The binder covers a short helix on the DUF4431 domain-containing protein from Paraburkholderia, along with the strands and loops beside it. Alanines make much of this helix low and nonpolar, with an aspartate and an arginine set among them.

Target sequence: MKQTGLFLLLAASAVTAQAQSCPHGSPVRVTGDVPAAISYDMFTRLYPLKADVLARMAAAQQVTMIHDGTVLCTIDDDGVPSPDAVLVAGPQGRMNYWLSRAAVQPLRQ

Starting antibody Fv: VH: EVQLVESGGGLVQPGGSLRLSCAASGFTLNTGPINWVRQAPGKGLEWVSWILLAIDFTYYADSVKGRFTISRDNAKNSLSLQMNSLRDEDTAVYYCARFILQGMPDEEDVWGQGTTVTVSS VL: DIQMTQSPSSVSASVGDRVTITCRASQGISDYLAWYQQKPGKAPKFLIYAASNLDSGVPSRFSGSGSGTDFTLTISSLQPEDFATYYCLQDYDLLLTFGGGTKVEIK

In silico complex, binder last:
Amino acid sequence: MKQTGLFLLLAASAVTAQAQSCPHGSPVRVTGDVPAAISYDMFTRLYPLKADVLARMAAAQQVTMIHDGTVLCTIDDDGVPSPDAVLVAGPQGRMNYWLSRAAVQPLRQ
Amino acid sequence: EVQLVESGGGLVQPGGSLRLSCAASGFTLNTGPINWVRQAPGKGLEWVSWILLAIDFTYYADSVKGRFTISRDNAKNSLSLQMNSLRDEDTAVYYCARFILQGMPDEEDVWGQGTTVTVSS
Amino acid sequence: DIQMTQSPSSVSASVGDRVTITCRASQGISDYLAWYQQKPGKAPKFLIYAASNLDSGVPSRFSGSGSGTDFTLTISSLQPEDFATYYCLQDYDLLLTFGGGTKVEIK
């Protein structure tokens, strides 16, 4: 096989650069398919989830879907003693998203 | 003119499978929610499932969860509802529909004519 | 799940009568309630969104009211074309639910 494995090995072994280490936060795994918002203000309007709000925000590109099992790095939380929301680096590292803390499971290591 | 047209209904035995289609014309299936709604003979409307096409989010009624799956065919501007492990209580006319969402009054409510599924031994 | 209890299940009425149909939600749904009309053999037809706003082309004899848990659809003066089954629908949460329907029949 041609060493597209050079390219694919890098892609396969580094498929989630944040899966092995997080430079500024901790790795978490998303449980269930979960909508995530592009800002904290939008998160607070979206959750608890309502079909109409979700549909409107999705059409406006204000939310994305994060799939079950995705590993992401945390960046911040909502700054209250019992956080309801966490900020994570997006799956591809281009955007950050706010999602429910109940939808993430901390990973050891 | 905007239209939704269902197809693929028929007679099937319990435990069998059927695949329904919902074809859109006059608009592109790309953003709004599309719903499946069913109505058993002589009964009321029952919501079955929806897909939010902008983010490929799907949600299902408990009565069909795990047995029914919505999928999208962009080449045909259509959706499919794959129905597995069919039961007598799945006998109904099946509609696909775009509902007017709360706070979006300029979007048109669109219903198909329905396709009939009969589950009978 | 949000249960929608619709009443009455049927009503017999004459042309010109005032008809009132109710829906009760099992929890607060603000104004996330729609009303539909369905005639036999036809797909449902949209009437009212956000509890009280008439869809374009719906006659003004139809009105909706309510917020929270209790909602009404009123036909102020029933016309021959209004004999149909009426459904409420909540779109407050991800699991949408219809009421059981109210059949309006000619007396």

Binder residues are marked HC for the heavy chain or LC for the light chain, and numbering is sequential along each chain, following no antibody scheme. All structures and outcomes here are calculated, with none measured in the laboratory.

In the starting design, CDR-H2 lies across target L54, A55 and A58 on the helix and reaches the strand bearing target M65. CDR-H3 meets target D52 and R56, while CDR-L3 covers target L49, K50 and A51, where a loop enters the helix.

## Mutant 1: HC 52 and LC 93

With HC L to P at position 52 and LC D to S at position 93, predicted affinity falls far below the start. HC L52, in CDR-H2, rests on target L54, A55 and A58, whereas LC D93 only grazes target L49 and A51. The mutant cannot be placed reliably. Proline may strip away packing and distort the loop, though the changes are not tested separately.

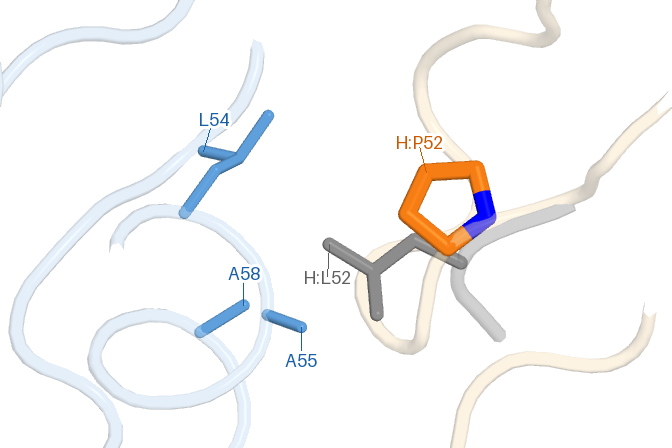
HC L to P at position 52, laid onto the earlier pose, with the old side chain gray, the new one orange, and target L54, A55 and A58 blue. Only one of the repeated predictions is pictured each time, with dashes for its possible hydrogen bonds; the description keeps to bonds found in a majority of the models.

## Mutant 2: HC 33

Changing HC P to I at position 33 makes predicted affinity rise. Proline at this CDR-H1 site touches target A55, and isoleucine spans both A51 and A55, a helical turn apart. A branched hydrocarbon plausibly suits their exposed methyl groups. HC F57 also picks up target D33. This mutant becomes the best design so far.

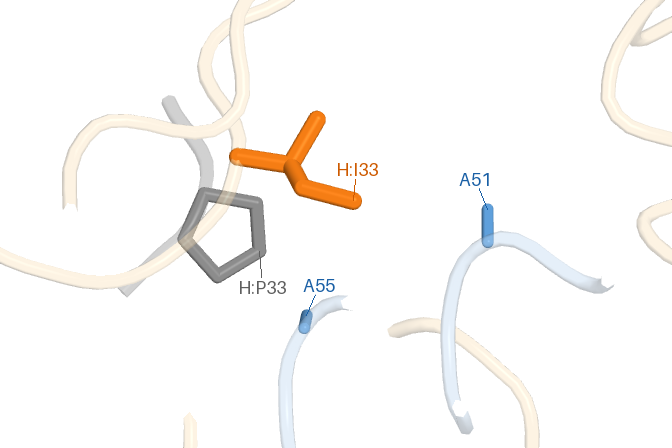
HC P to I at position 33, beside target A51 and A55.

## Mutant 3: HC 52 and 104

HC L to W at position 52, paired with HC M to R at position 104, scores far below the best design so far. The original leucine and methionine both touch target A55, and no dependable pose emerges after their replacement. Tryptophan may be too bulky against the helix, and arginine may sit poorly on a nonpolar patch next to target R56.

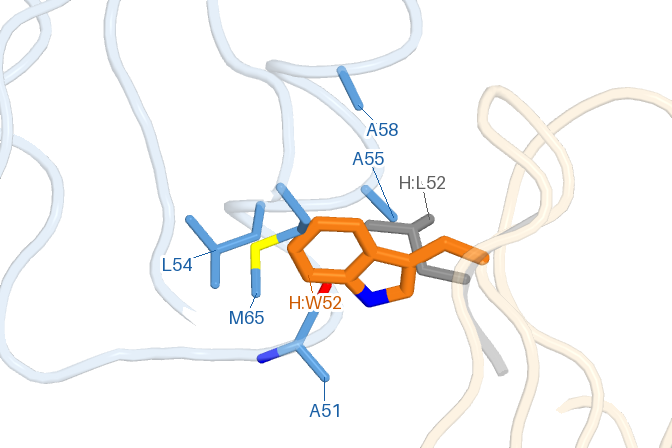
HC L to W at position 52, with target A51, L54, A55, A58 and M65.

## Mutant 4: HC 55 and 57

This mutant carries HC I to N at position 55 and HC F to T at position 57, and is expected to be a much weaker binder. HC I55 covers target A58, T64 and M65, while HC F57 covers target D33, P35, L54 and M65. The new binding geometry is uncertain, but making both CDR-H2 residues polar probably sacrifices a shared hydrophobic surface.

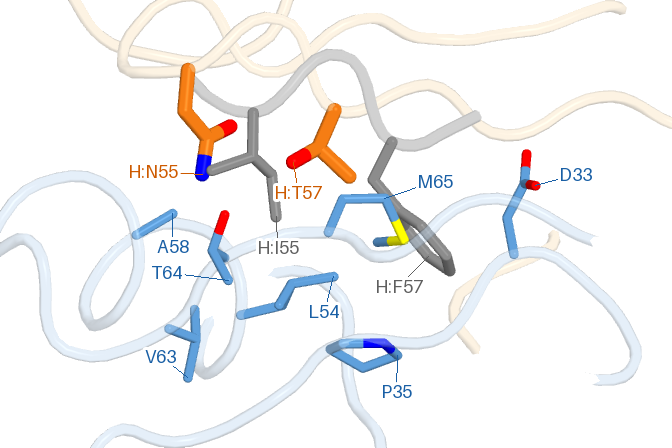
HC I to N at position 55 and F to T at position 57, near target P35, L54, A58 and M65.

## Mutant 5: HC 55 and 103

After HC I to F at position 55 and HC G to F at position 103, predicted affinity decreases. HC F55 keeps the isoleucine's partners, but HC A54 loses target A58, and HC F57 loses target P35 and L54. In CDR-H3, HC 103 trades a backbone hydrogen bond to target D52 for packing against target R56. LC D91 also ends up near the like-charged target D52. The added bulk seems to unsettle the surrounding fit.

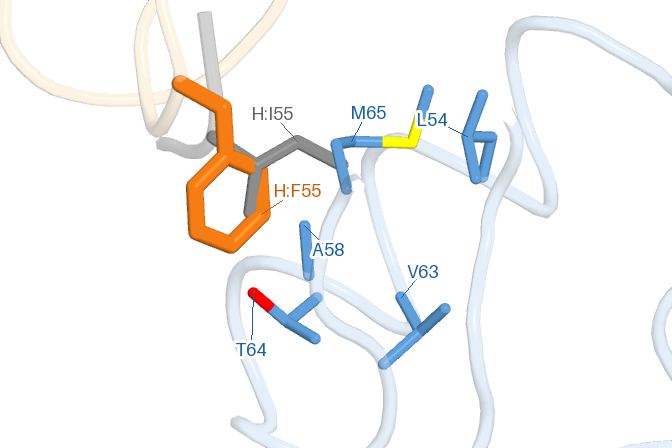
HC I to F at position 55, facing target A58, T64 and M65.

## Mutant 6: HC 54 and 55

HC A to V at position 54 comes with HC I to D at position 55, and predicted affinity falls. Valine still touches target A58. Aspartate stays against target M65 and hydrogen-bonds to its backbone, but gives up A58 and T64. HC F57 also loses target P35, and HC L101 loses target A51. The new bond may not repay the lost packing and the cost of taking a charge out of water.

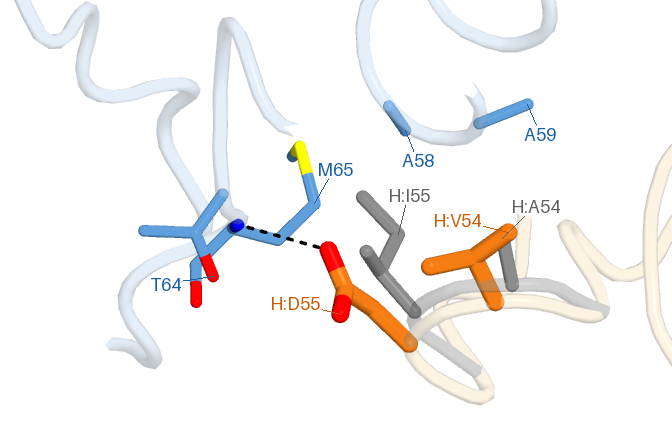
HC A to V at position 54 and I to D at position 55, near target A58, T64 and M65, with the old binder laid onto the new pose.

## Mutant 7: HC 52 and 104

Combining HC L to W at position 52 with HC M to V at position 104 sends predicted affinity sharply down. Both original residues lie on the helix, and the mutant has no trustworthy placement. Since the outcome is alike with valine or arginine at HC 104, suspicion falls on the shared tryptophan, although both mutants also lose the methionine.

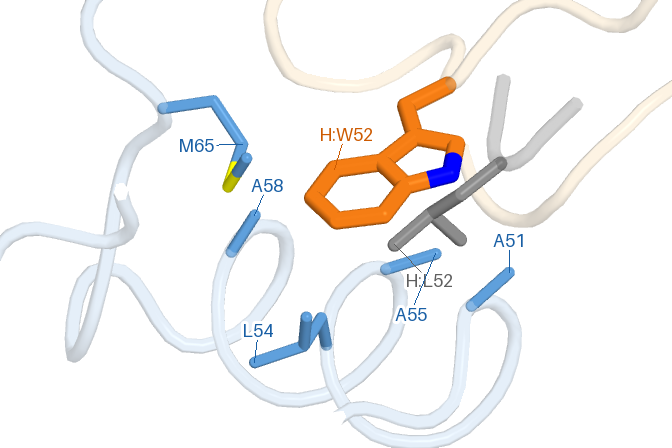
HC L to W at position 52, shown among target L54, A55, A58 and M65.

## Mutant 8: HC 57 and LC 32

The changes are HC F to V at position 57 and LC Y to E at position 32, and the result is expected to be a far weaker binder. The HC ring bridges target P35, L54 and M65, and the CDR-L1 ring leans on target K50. Valine probably lacks the reach of phenylalanine. Glutamate could in principle pair with the lysine, but no credible pose supports this.

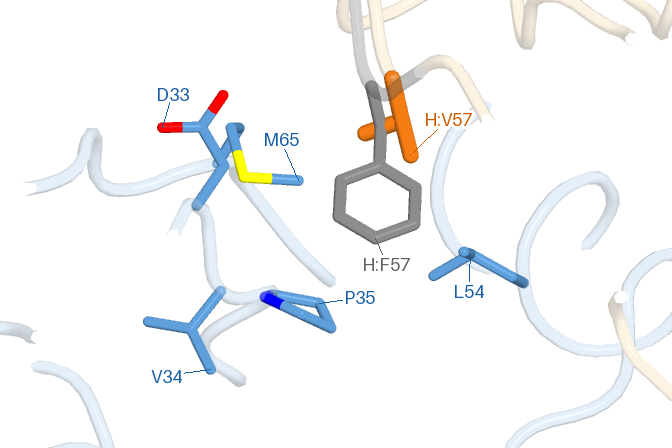
HC F to V at position 57, with target D33, P35, L54 and M65.

## Mutant 9: HC 57

On its own, HC F to Y at position 57 leaves predicted affinity about the same. The pose shifts, yet tyrosine still meets target D33, P35, L54 and M65. The ring appears to do the work, with the hydroxyl merely tolerated. Mutant 2 remains the best design so far.

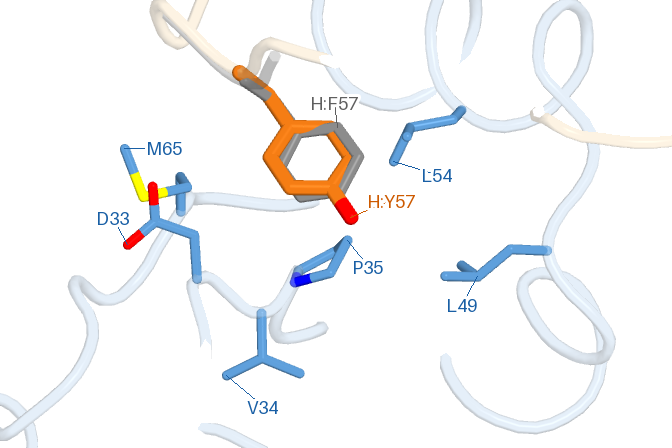
HC F to Y at position 57, against target D33, P35, L54 and M65.

## Mutant 10: HC 55 and 103

HC I to V at position 55 plus HC G to Q at position 103 scores roughly level with the best design so far. Valine holds target A58 and M65 but not T64. Glutamine keeps the backbone bond to target D52, lies against that residue and hydrogen-bonds to target R56. Elsewhere HC T31 gains target A59, while HC F57 loses target P35 and HC L101 loses target A51. Gains and losses may cancel, and neither change is kept.

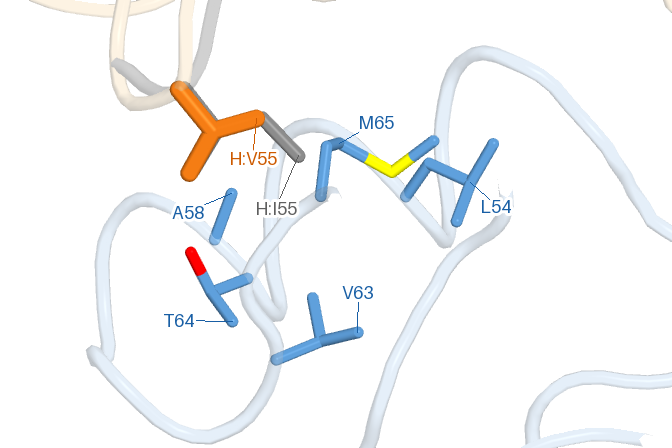
HC I to V at position 55, beside target A58, T64 and M65.

## Mutant 11: HC 103

With HC G to Y at position 103, predicted affinity is essentially unchanged. The backbone hydrogen bond moves from target D52 to R56, and HC F57 adds target V34. There seems to be room for a large side chain at HC 103 but little reward, and glycine stays.

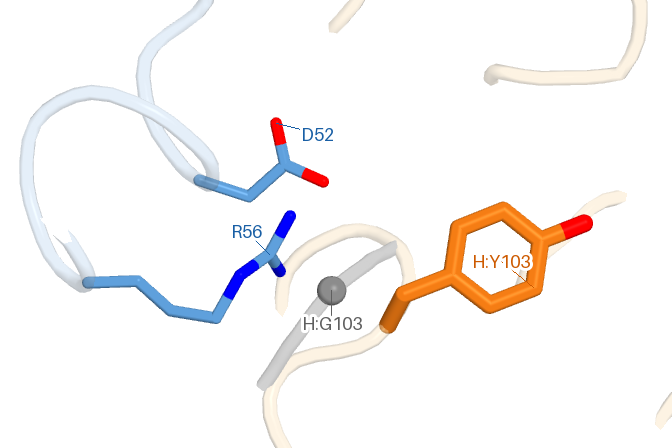
HC G to Y at position 103, near target D52 and R56.

## Mutant 12: HC 52 and LC 94

When HC L to Y at position 52 joins LC L to R at position 94, predicted affinity decreases steeply. HC L52 sits on the middle of the helix and LC L94 on target L49, K50 and A51, but their replacements cannot be located with confidence. Tyrosine may crowd the helix, arginine may be repelled by target K50, or both.

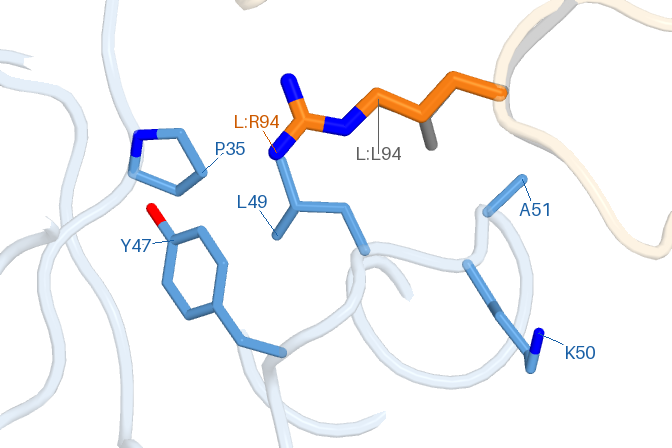
LC L to R at position 94, laid onto the earlier pose near target L49, K50 and A51.

## Mutant 13: HC 102 and LC 94

HC Q to K at position 102, together with LC L to P at position 94, scores above the best design so far. Lysine, like glutamine, only brushes target D52. Proline retains target L49 while releasing K50 and A51, and HC F57 gains target V34. These contacts do not readily explain the gain. Attraction to target D52 or a stiffer CDR-L3 might contribute. Both changes are carried forward.

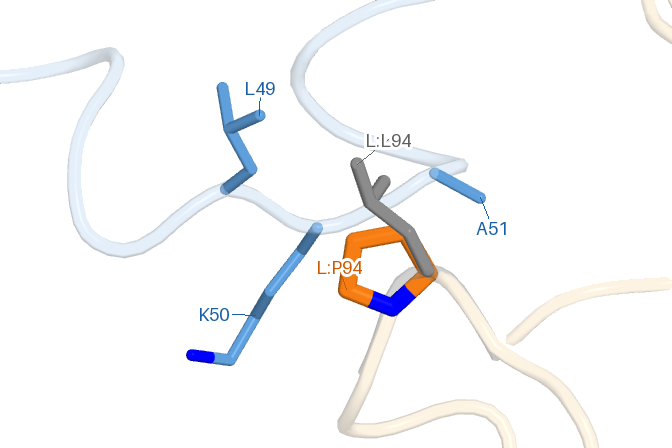
LC L to P at position 94, with target L49, K50 and A51.

## Mutant 14: HC 52 and 56

Following HC L to M at position 52 and HC D to M at position 56, predicted affinity falls a long way. HC L52 contacts target L54, A55 and A58, whereas HC D56 hardly reaches target M65. The mutant's pose is unresolved. Methionine is hydrophobic too, so leucine's branched shape may matter, although the aspartate could instead be supporting the loop.

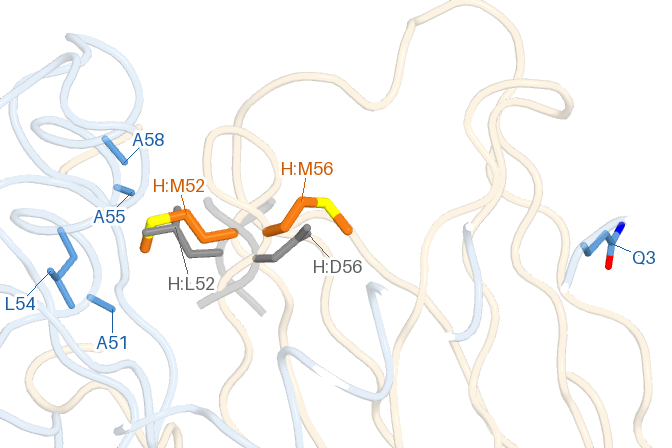
HC L to M at position 52 and D to M at position 56, with target A51, L54, A55 and A58.

## Mutant 15: HC 57 and LC 96

HC F to Y at position 57 is paired with LC L to F at position 96, and predicted affinity increases. Tyrosine preserves the contacts with target D33, V34, P35, L54 and M65. In CDR-L3, leucine makes no lasting contact, but phenylalanine reaches target A51. Because tyrosine alone is neutral in mutant 9, the LC ring is the likelier contributor, though it is never tested alone. Both changes enter the best design so far.

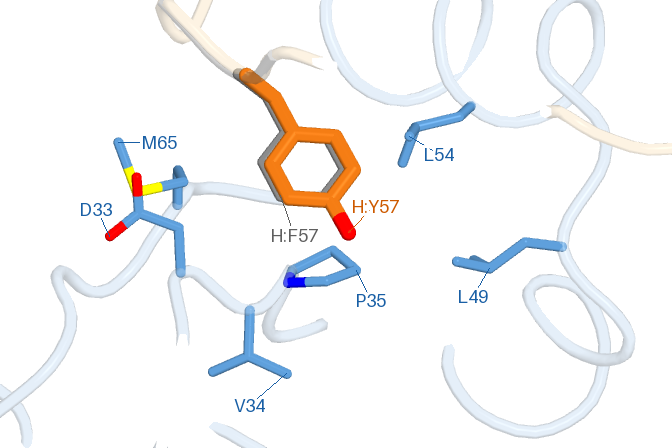
HC F to Y at position 57, among target D33, V34, P35, L54 and M65.

## Mutant 16: HC 55 and 103

Carrying HC I to A at position 55 and HC G to K at position 103, this mutant is expected to be a much weaker binder. Alanine loses target T64 and only skims A58 and M65, and HC Y57 slips off target V34. Of glycine's backbone bonds to target D52 and R56, lysine keeps only the former. It lies against both residues, bringing its positive charge near the arginine. Lost packing and repulsion may each play a part.

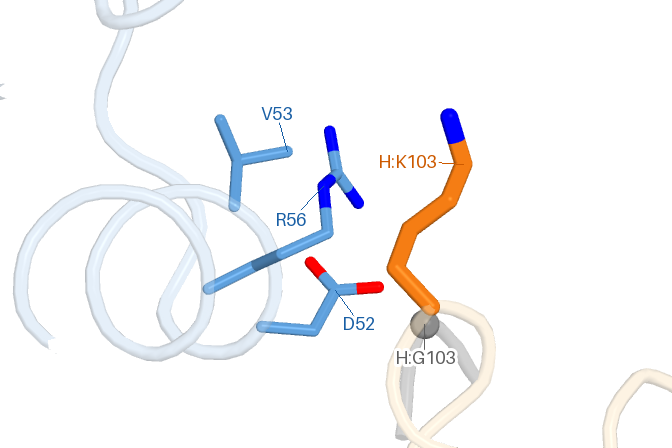
HC G to K at position 103, beside target D52, V53 and R56.

## What the target wants

The best design overall is mutant 15, which scores far above the start. It carries HC I33, HC Y57, HC K102, LC P94 and LC F96.

Its sequence: VH: EVQLVESGGGLVQPGGSLRLSCAASGFTLNTGIINWVRQAPGKGLEWVSWILLAIDYTYYADSVKGRFTISRDNAKNSLSLQMNSLRDEDTAVYYCARFILKGMPDEEDVWGQGTTVTVSS VL: DIQMTQSPSSVSASVGDRVTITCRASQGISDYLAWYQQKPGKAPKFLIYAASNLDSGVPSRFSGSGSGTDFTLTISSLQPEDFATYYCLQDYDPLFTFGGGTKVEIK

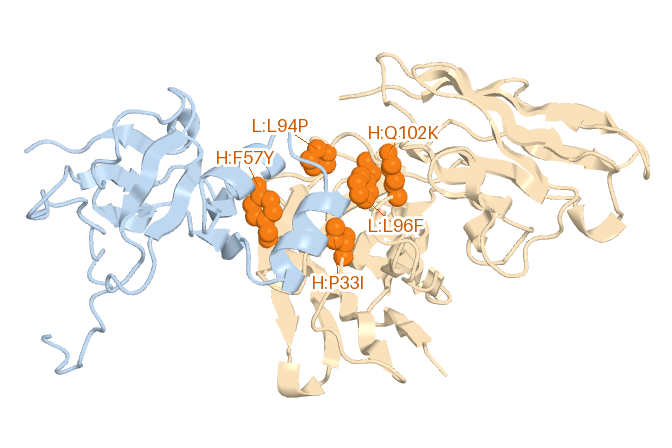
The whole final complex, with the target pale blue, the binder pale orange, and side chains that differ from the start as orange spheres.

The predictions favor a closely fitted hydrophobic cover for the helix and its neighboring strands. CDR-H2 supplies the core: leucine at HC 52 over target L54, A55 and A58, a branched aliphatic residue at HC 55 between target A58 and M65, and phenylalanine or tyrosine at HC 57 reaching toward target P35. Around target A51, they favor isoleucine at HC 33 and probably phenylalanine at LC 96, alongside the unvaried HC W50.

At the charged edge, HC 103 bonds to target D52 and R56 through its backbone, and glycine suffices. LC Y32 and LC Y92 rest against target K50. Lysine at HC 102 and proline at LC 94 are favored as a pair.

The predictions disfavor replacing HC L52, removing the ring at HC 57, making HC 55 tiny, polar or aromatic, and placing positive charge beside target K50 or R56. These cautions all come from paired changes, so the share owed to each position remains an inference.